Interviewer: How does a nanobody grip a patch of greasy phenylalanines bordered by acidic side chains and exposed backbone? That is the problem at this site on a nuclear transport factor 2 family protein from Pseudomonadota.

The target is: MSEIKPGTRATQSVLDHHLNAFPQGIEELLKDYDESSALVTPDKTFKGRKEIEGFFQAFLDGADPAFWPAFRITSMSTVGEVAYLVWEAKPFVPMATDTLYVRDGKIAVQTFTAFSA

The starting nanobody is: EVQLVESGGGLVQPGGSLRLSCAASGFDISLSDMSWVRQAPGKGLEWIGVILFFGVILYNPSLKSLVTISRDNSKNTLYLQMNSLRAEDTATYYCARVKPKGSYQDPDALDIWGQGTTVTVSS

Folding the sequences together gives this model.
Amino acid sequence: MSEIKPGTRATQSVLDHHLNAFPQGIEELLKDYDESSALVTPDKTFKGRKEIEGFFQAFLDGADPAFWPAFRITSMSTVGEVAYLVWEAKPFVPMATDTLYVRDGKIAVQTFTAFSA
Amino acid sequence: EVQLVESGGGLVQPGGSLRLSCAASGFDISLSDMSWVRQAPGKGLEWIGVILFFGVILYNPSLKSLVTISRDNSKNTLYLQMNSLRAEDTATYYCARVKPKGSYQDPDALDIWGQGTTVTVSS
């Protein structure tokens, strides 16, 4: 019997699921989001599951085959309801950060910023 | 229904500057990787650079000091700023969309192309 349910998942558990969902596809990725979720980027804020789906679908569809072998997390921390990542996937992403604010087992707010070289 | 239309080309003097525009319709450029490519008369295609959908910009190292790629997602428009233009920069300039899973430097990975806009650098 799984002890992790929506609304009772720890912040680390949601972060772990988010990272592991990418090879499983868009349906699994979206399990961590709901209609109140927002993904904030420098260029656009994606509000609700449908817009967030568009973002992650573009990410999954657009990734060069060399992207995932180059992906690595360079810093990760979790403090209370907030998870923070620094990662890279060179040469495509020299550095990026994500912040995940987790509420009731879902990602309520996520920030994502990728930096050019 | 998917279209890219370049504009802003023309005649410019050596040392001058020019900003090209690429208006997209039928798809959202904020969710696509978008490239600029040029072809000088009698020469092959030369990749200029790409803006990845999440905002990272990668340039051909030989052209990096001459060009700046940008976009305005609210206008669904891609831009190429060119400075300190020389006669060898005379070319037809194309914007193009990188197809899913495509390598952005490979011309065969560009699935939607504009008609191109011609830049002539001469005195």

Designer: It begins with hydrophobic CDR2 residues against the aromatic patch, while CDR1 and CDR3 reach the edges. Structures and binding effects here are all computed, with no experimental test. Numbering is sequential along each chain and follows no antibody scheme.

Interviewer: What happens with S30D in CDR1 and F53T in CDR2?

Designer: That candidate ranks lower and is dropped. F53 lay against the target's F55, A58 and F59, and S30 grazed its K44; afterwards the binder cannot be placed reliably. Threonine may be too small to cover that helix, but the swaps aren't separated.

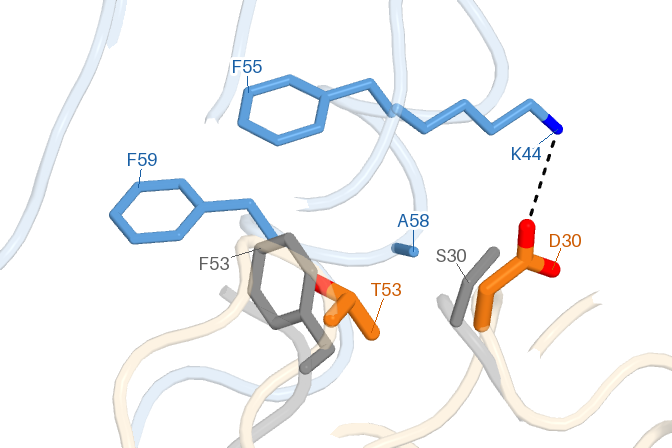
F53T and S30D beside target K44, F55, A58 and F59, with old side chains gray, new ones orange and target residues blue. Here and below, any dashes link polar atoms that lie close in one sampled model; the text counts only contacts that most of the models share.

Interviewer: And P100A in CDR3?

Designer: The ranking holds steady, so proline stays. Either residue rests against the target's D61, suggesting that this contact doesn't need the ring.

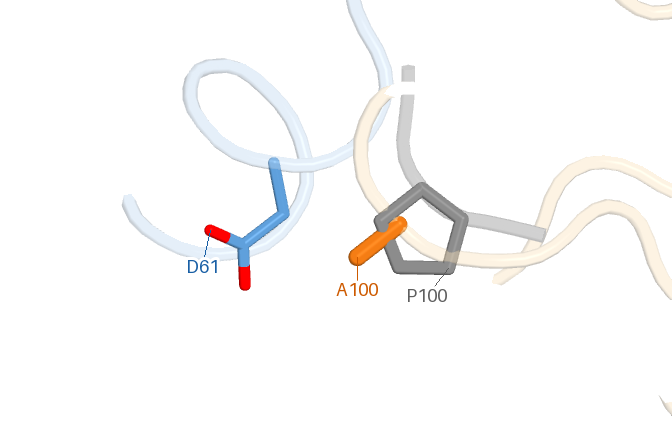
P100A beside target D61.

Interviewer: What about I57P in CDR2 with Y104P in CDR3?

Designer: It ranks about level and isn't kept. Proline, which lacks an amide hydrogen, gives up I57's backbone hydrogen bond to the target's S116, and Y104's contact with target F92 also goes. Neither seems essential here.

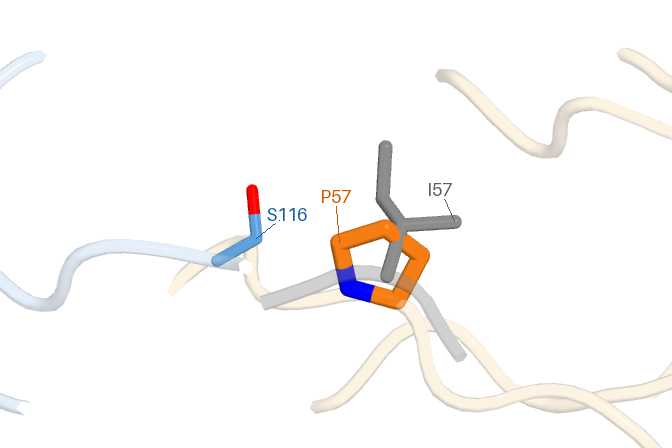
I57P beside target S116.

Interviewer: And D28E in CDR1 with Y104R?

Designer: The ranking hardly moves, leaving the start as the working design. D28's salt bridge to target K44 disappears, and position 104 trades target F92 for packing and a hydrogen bond at the backbone of target G62. The binder's L52 and P100 also lose contacts, so gains and losses may cancel.

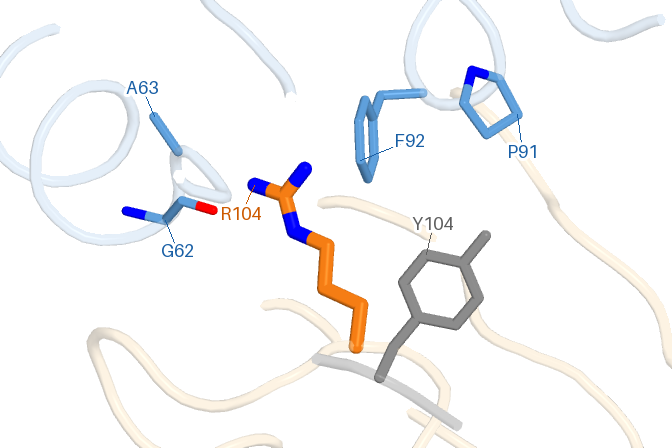
Y104R among target G62, A63, P91 and F92.

Interviewer: What does F54W do in CDR2?

Designer: The modelled interface improves greatly, and this becomes the working design. Phenylalanine sat among the target's F59, V93, F112 and A114. Tryptophan exchanges A114 for target F92 and hydrogen-bonds to its backbone, while the binder's V56 gains target P94 and P100 loses target D61. The indole plausibly helps here by combining a broad hydrophobic face with a hydrogen-bond donor.

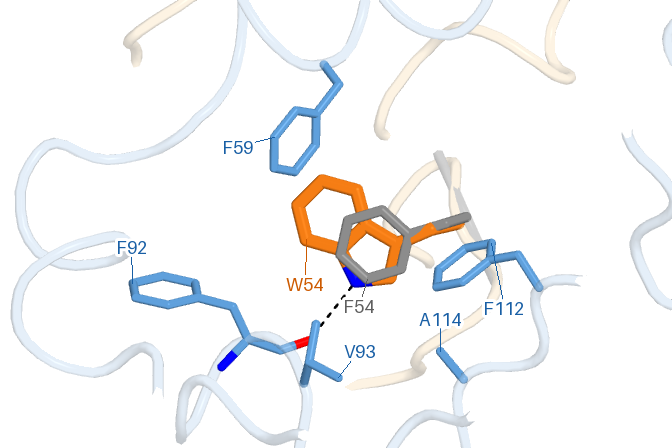
F54W among target F59, F92, V93, F112 and A114.

Interviewer: How about L31S in CDR1 with L52S in CDR2?

Designer: By the model, it is far less likely to bind, so both leucines stay. L31 covered the target's F46, G54 and A58, and L52 met its F92. With serines, no dependable binding arrangement emerges, probably because small polar groups cannot replace that hydrophobic surface.

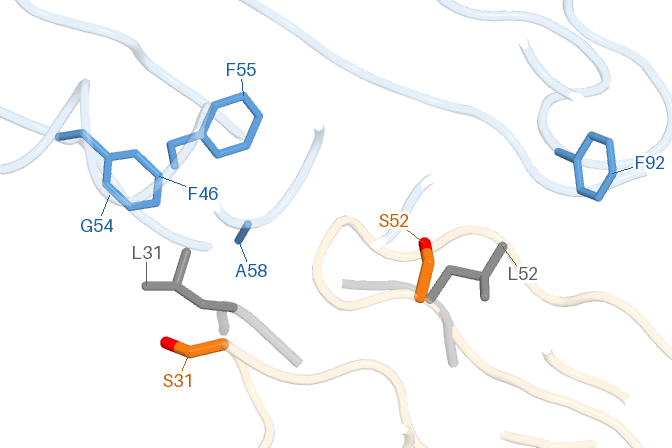
L31S and L52S with target F46, G54, F55, A58 and F92.

Interviewer: And S30A with V56L in CDR2?

Designer: This ranks far lower and is discarded. S30 had a hydrogen bond to target K44, and V56 fitted against target P94 and A114. Losing the hydroxyl or crowding in a leucine could be responsible, but the new complex is too uncertain to tell.

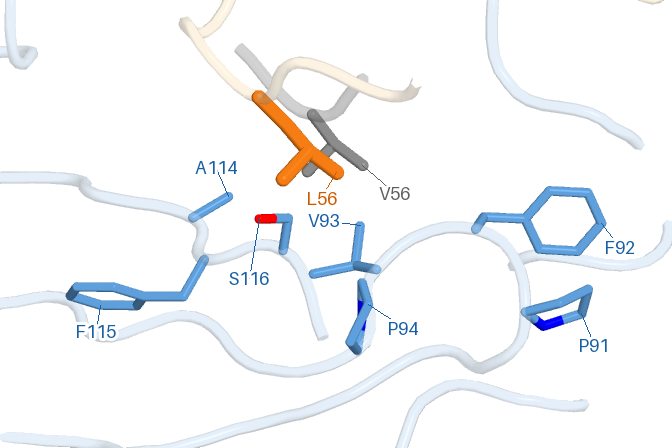
V56L near target F92, P94, A114 and S116.

Interviewer: What comes of D28S with G55T in CDR2?

Designer: The modelled interface deteriorates, and neither swap is kept. The binder's 28 and 30 lose their bonds to target K44, though L58 and P100 gain contacts. Glycine skimmed target S116, and threonine merely brushes the target's D43, A114 and S116. Since losing the salt bridge was tolerated earlier, I suspect the loop prefers glycine's flexibility.

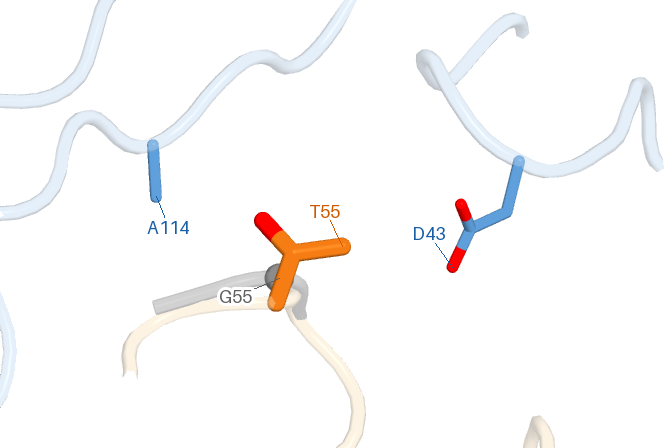
G55T near target D43 and A114.

Interviewer: And D108N in CDR3?

Designer: It ranks about the same and isn't adopted. Neither side chain holds a lasting contact with the target, although the binder's L31 picks up target F55.

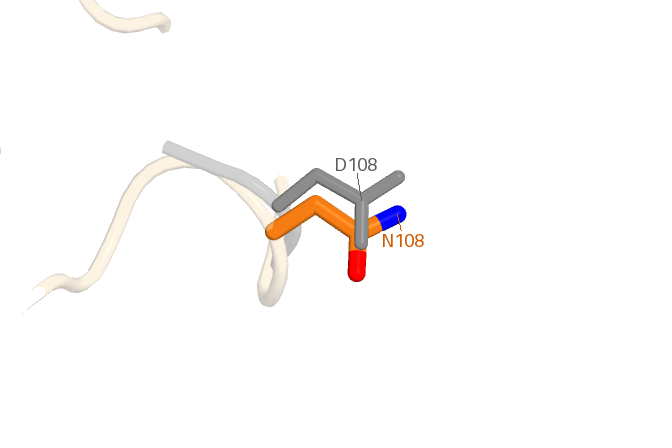
D108N, with no target residue close enough to draw.

Interviewer: What about L52S alone?

Designer: It ranks lower, so leucine remains. Serine leaves target F92, and hydrogen bonds vanish from the binder's S30, W54 and N73 to the target's K44, F92 and D43, respectively. Leucine may help seat its neighbors. The drop is smaller than with L31S included, suggesting that L31 matters too.

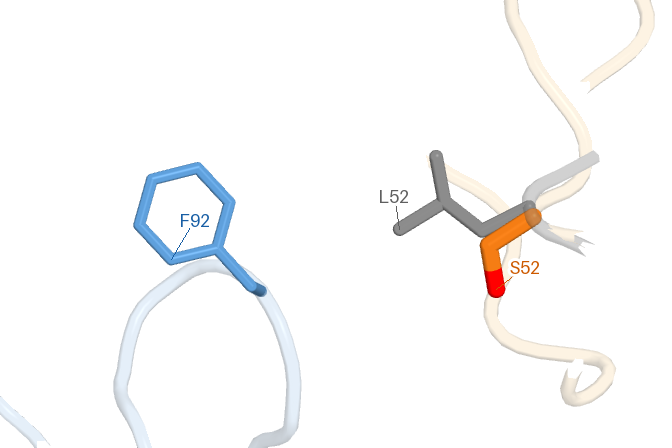
L52S beside target F92.

Interviewer: What does D33H do in CDR1?

Designer: The candidate is more likely to bind, by the model, and H33 joins W54 in the working design. Aspartate had no stable partner, whereas histidine lies against target G62 and hydrogen-bonds to its backbone. The binder's W54 gains target F67 and P100 regains target D61, while S30 and L31 lose contacts. Glycine leaves its backbone accessible, and removing a negative charge near this acidic edge may also help.

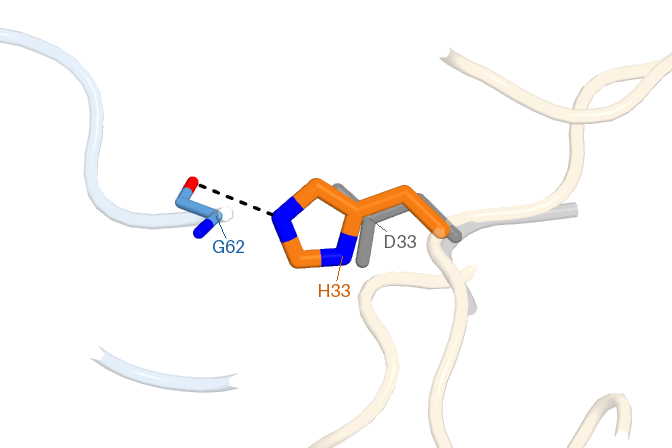
D33H beside target G62.

Interviewer: And I57H?

Designer: The ranking is essentially unchanged, so isoleucine stays. Histidine retains the backbone hydrogen bond to target S116 and adds further hydrogen bonding there, which perhaps only repays the cost of displacing water.

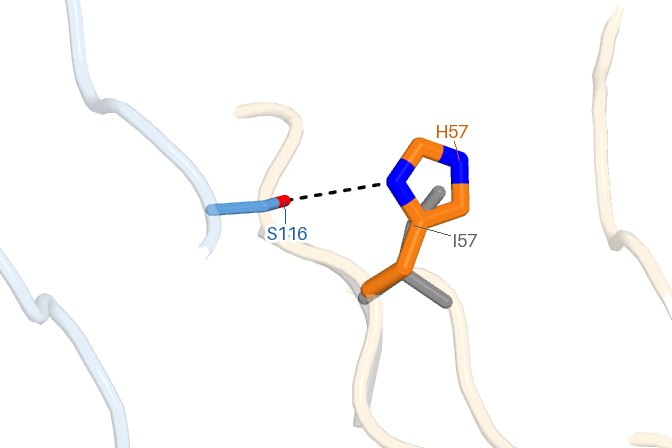
I57H beside target S116.

Interviewer: How does K101H fare in CDR3?

Designer: It comes out about even and is set aside. Both residues lie against target D61 and bond backbone to backbone with it, which needs no particular side chain. The binder's D28 loses its salt bridge without evident cost.

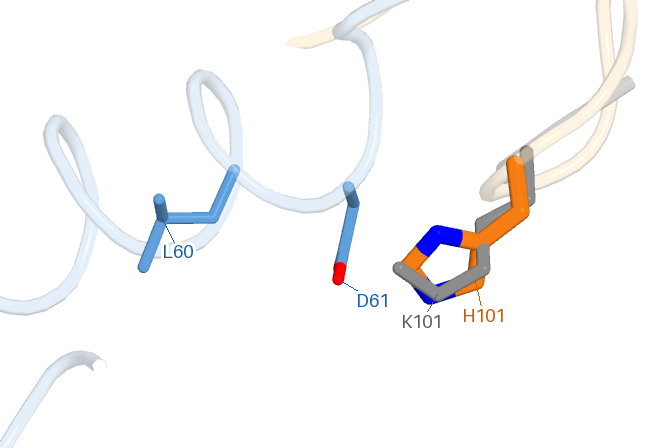
K101H beside target L60 and D61.

Interviewer: And L52V?

Designer: The modelled interface deteriorates sharply, and leucine is retained. Valine scarcely reaches target F92, so hydrophobicity without leucine's length seems insufficient. The contacts don't explain why this drop exceeds serine's on the earlier working design.

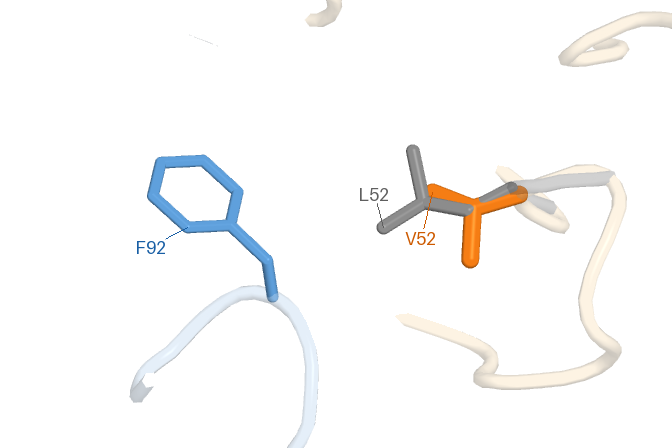
L52V beside target F92.

Interviewer: What about W54F together with D108N?

Designer: The pair ranks higher and is carried forward. Position 54 gives up target F67 and the bond to target F92, recovering target A114. The binder's L58 takes over from L52 against F92, and its K101 and Y104 gain hydrogen bonds to the backbones of target L60 and G62. D28's salt bridge and V56's contact with target P94 go.

Tryptophan was strongly favored earlier and D108N alone was neutral, so neither swap can take the credit. Perhaps H33 changes how the loops settle, making the larger ring unnecessary.

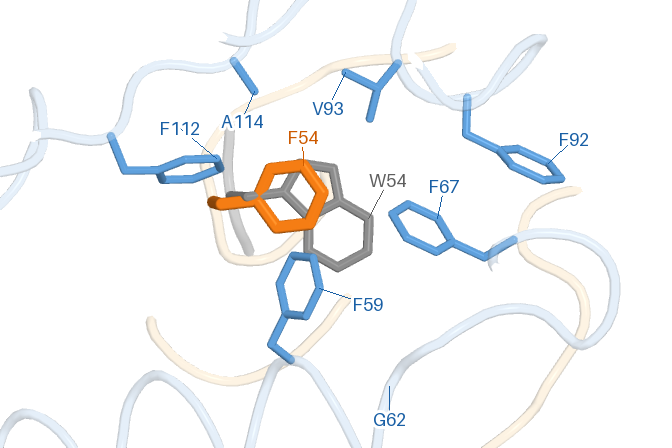
W54F among target F59, F67, F92, V93, F112 and A114.

Interviewer: And K101R with Y104R?

Designer: That candidate ranks far lower and is rejected. The arginines form salt bridges with the target's D61 and D64, but hydrogen bonds to its L60, G62 and D64 backbones are lost, along with tyrosine's packing against its A63 and D64. The binder's D28 and L52 regain contacts to no avail. Exposed charge pairs may be poor substitutes for that close fit, which Y104 lacked when arginine was tolerated earlier.

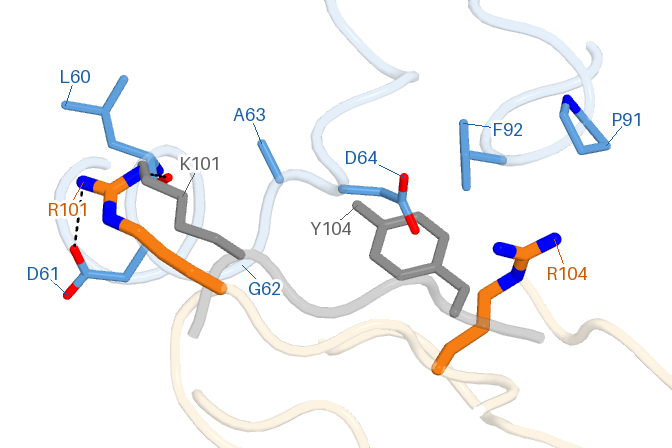
K101R and Y104R near target L60, D61, G62, A63, D64 and F92.

Interviewer: Which design stands highest overall?

Designer: The one carrying D33H and D108N, with F54 restored. By the model, it is far more likely to bind than the start, and its interface is confidently predicted.

Its sequence is: EVQLVESGGGLVQPGGSLRLSCAASGFDISLSHMSWVRQAPGKGLEWIGVILFFGVILYNPSLKSLVTISRDNSKNTLYLQMNSLRAEDTATYYCARVKPKGSYQDPNALDIWGQGTTVTVSS

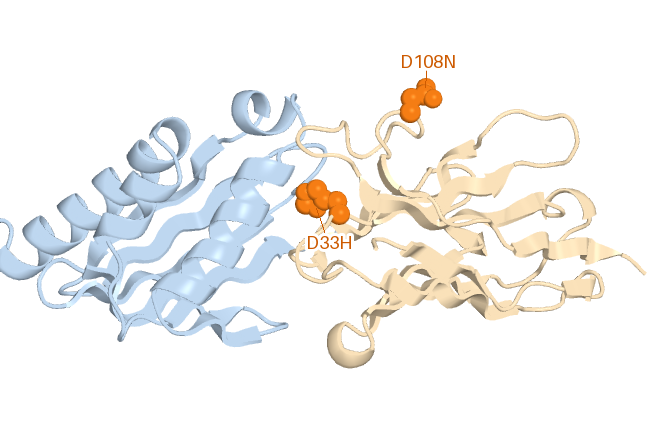
The whole final complex, with the target pale blue, the binder pale orange, and the changed side chains H33 and N108 as orange spheres.

Interviewer: So what does this target want from a binder?

Designer: The predictions favor an aromatic center, with the binder's F53 against the target's F55, A58 and F59, and its F54 among the target's F59, V93, F112 and A114. Whether phenylalanine or tryptophan suits position 54 appears to depend on the surrounding sequence. Around that center they favor aliphatic side chains, with the binder's L31, V56 and L58 on target A58, A114 and F92. Leucine is also preferred at 52, even though its direct contact comes and goes.

At the edge, they favor hydrogen bonds from the binder's H33, K101 and Y104 to the target backbone between L60 and D64. The binder's I57 backbone holds target S116, and framework R71 pairs with target D43. They argue against shrinking the hydrophobic residues to small or polar ones, and against trading those backbone bonds for salt bridges simply because the target's edge is acidic.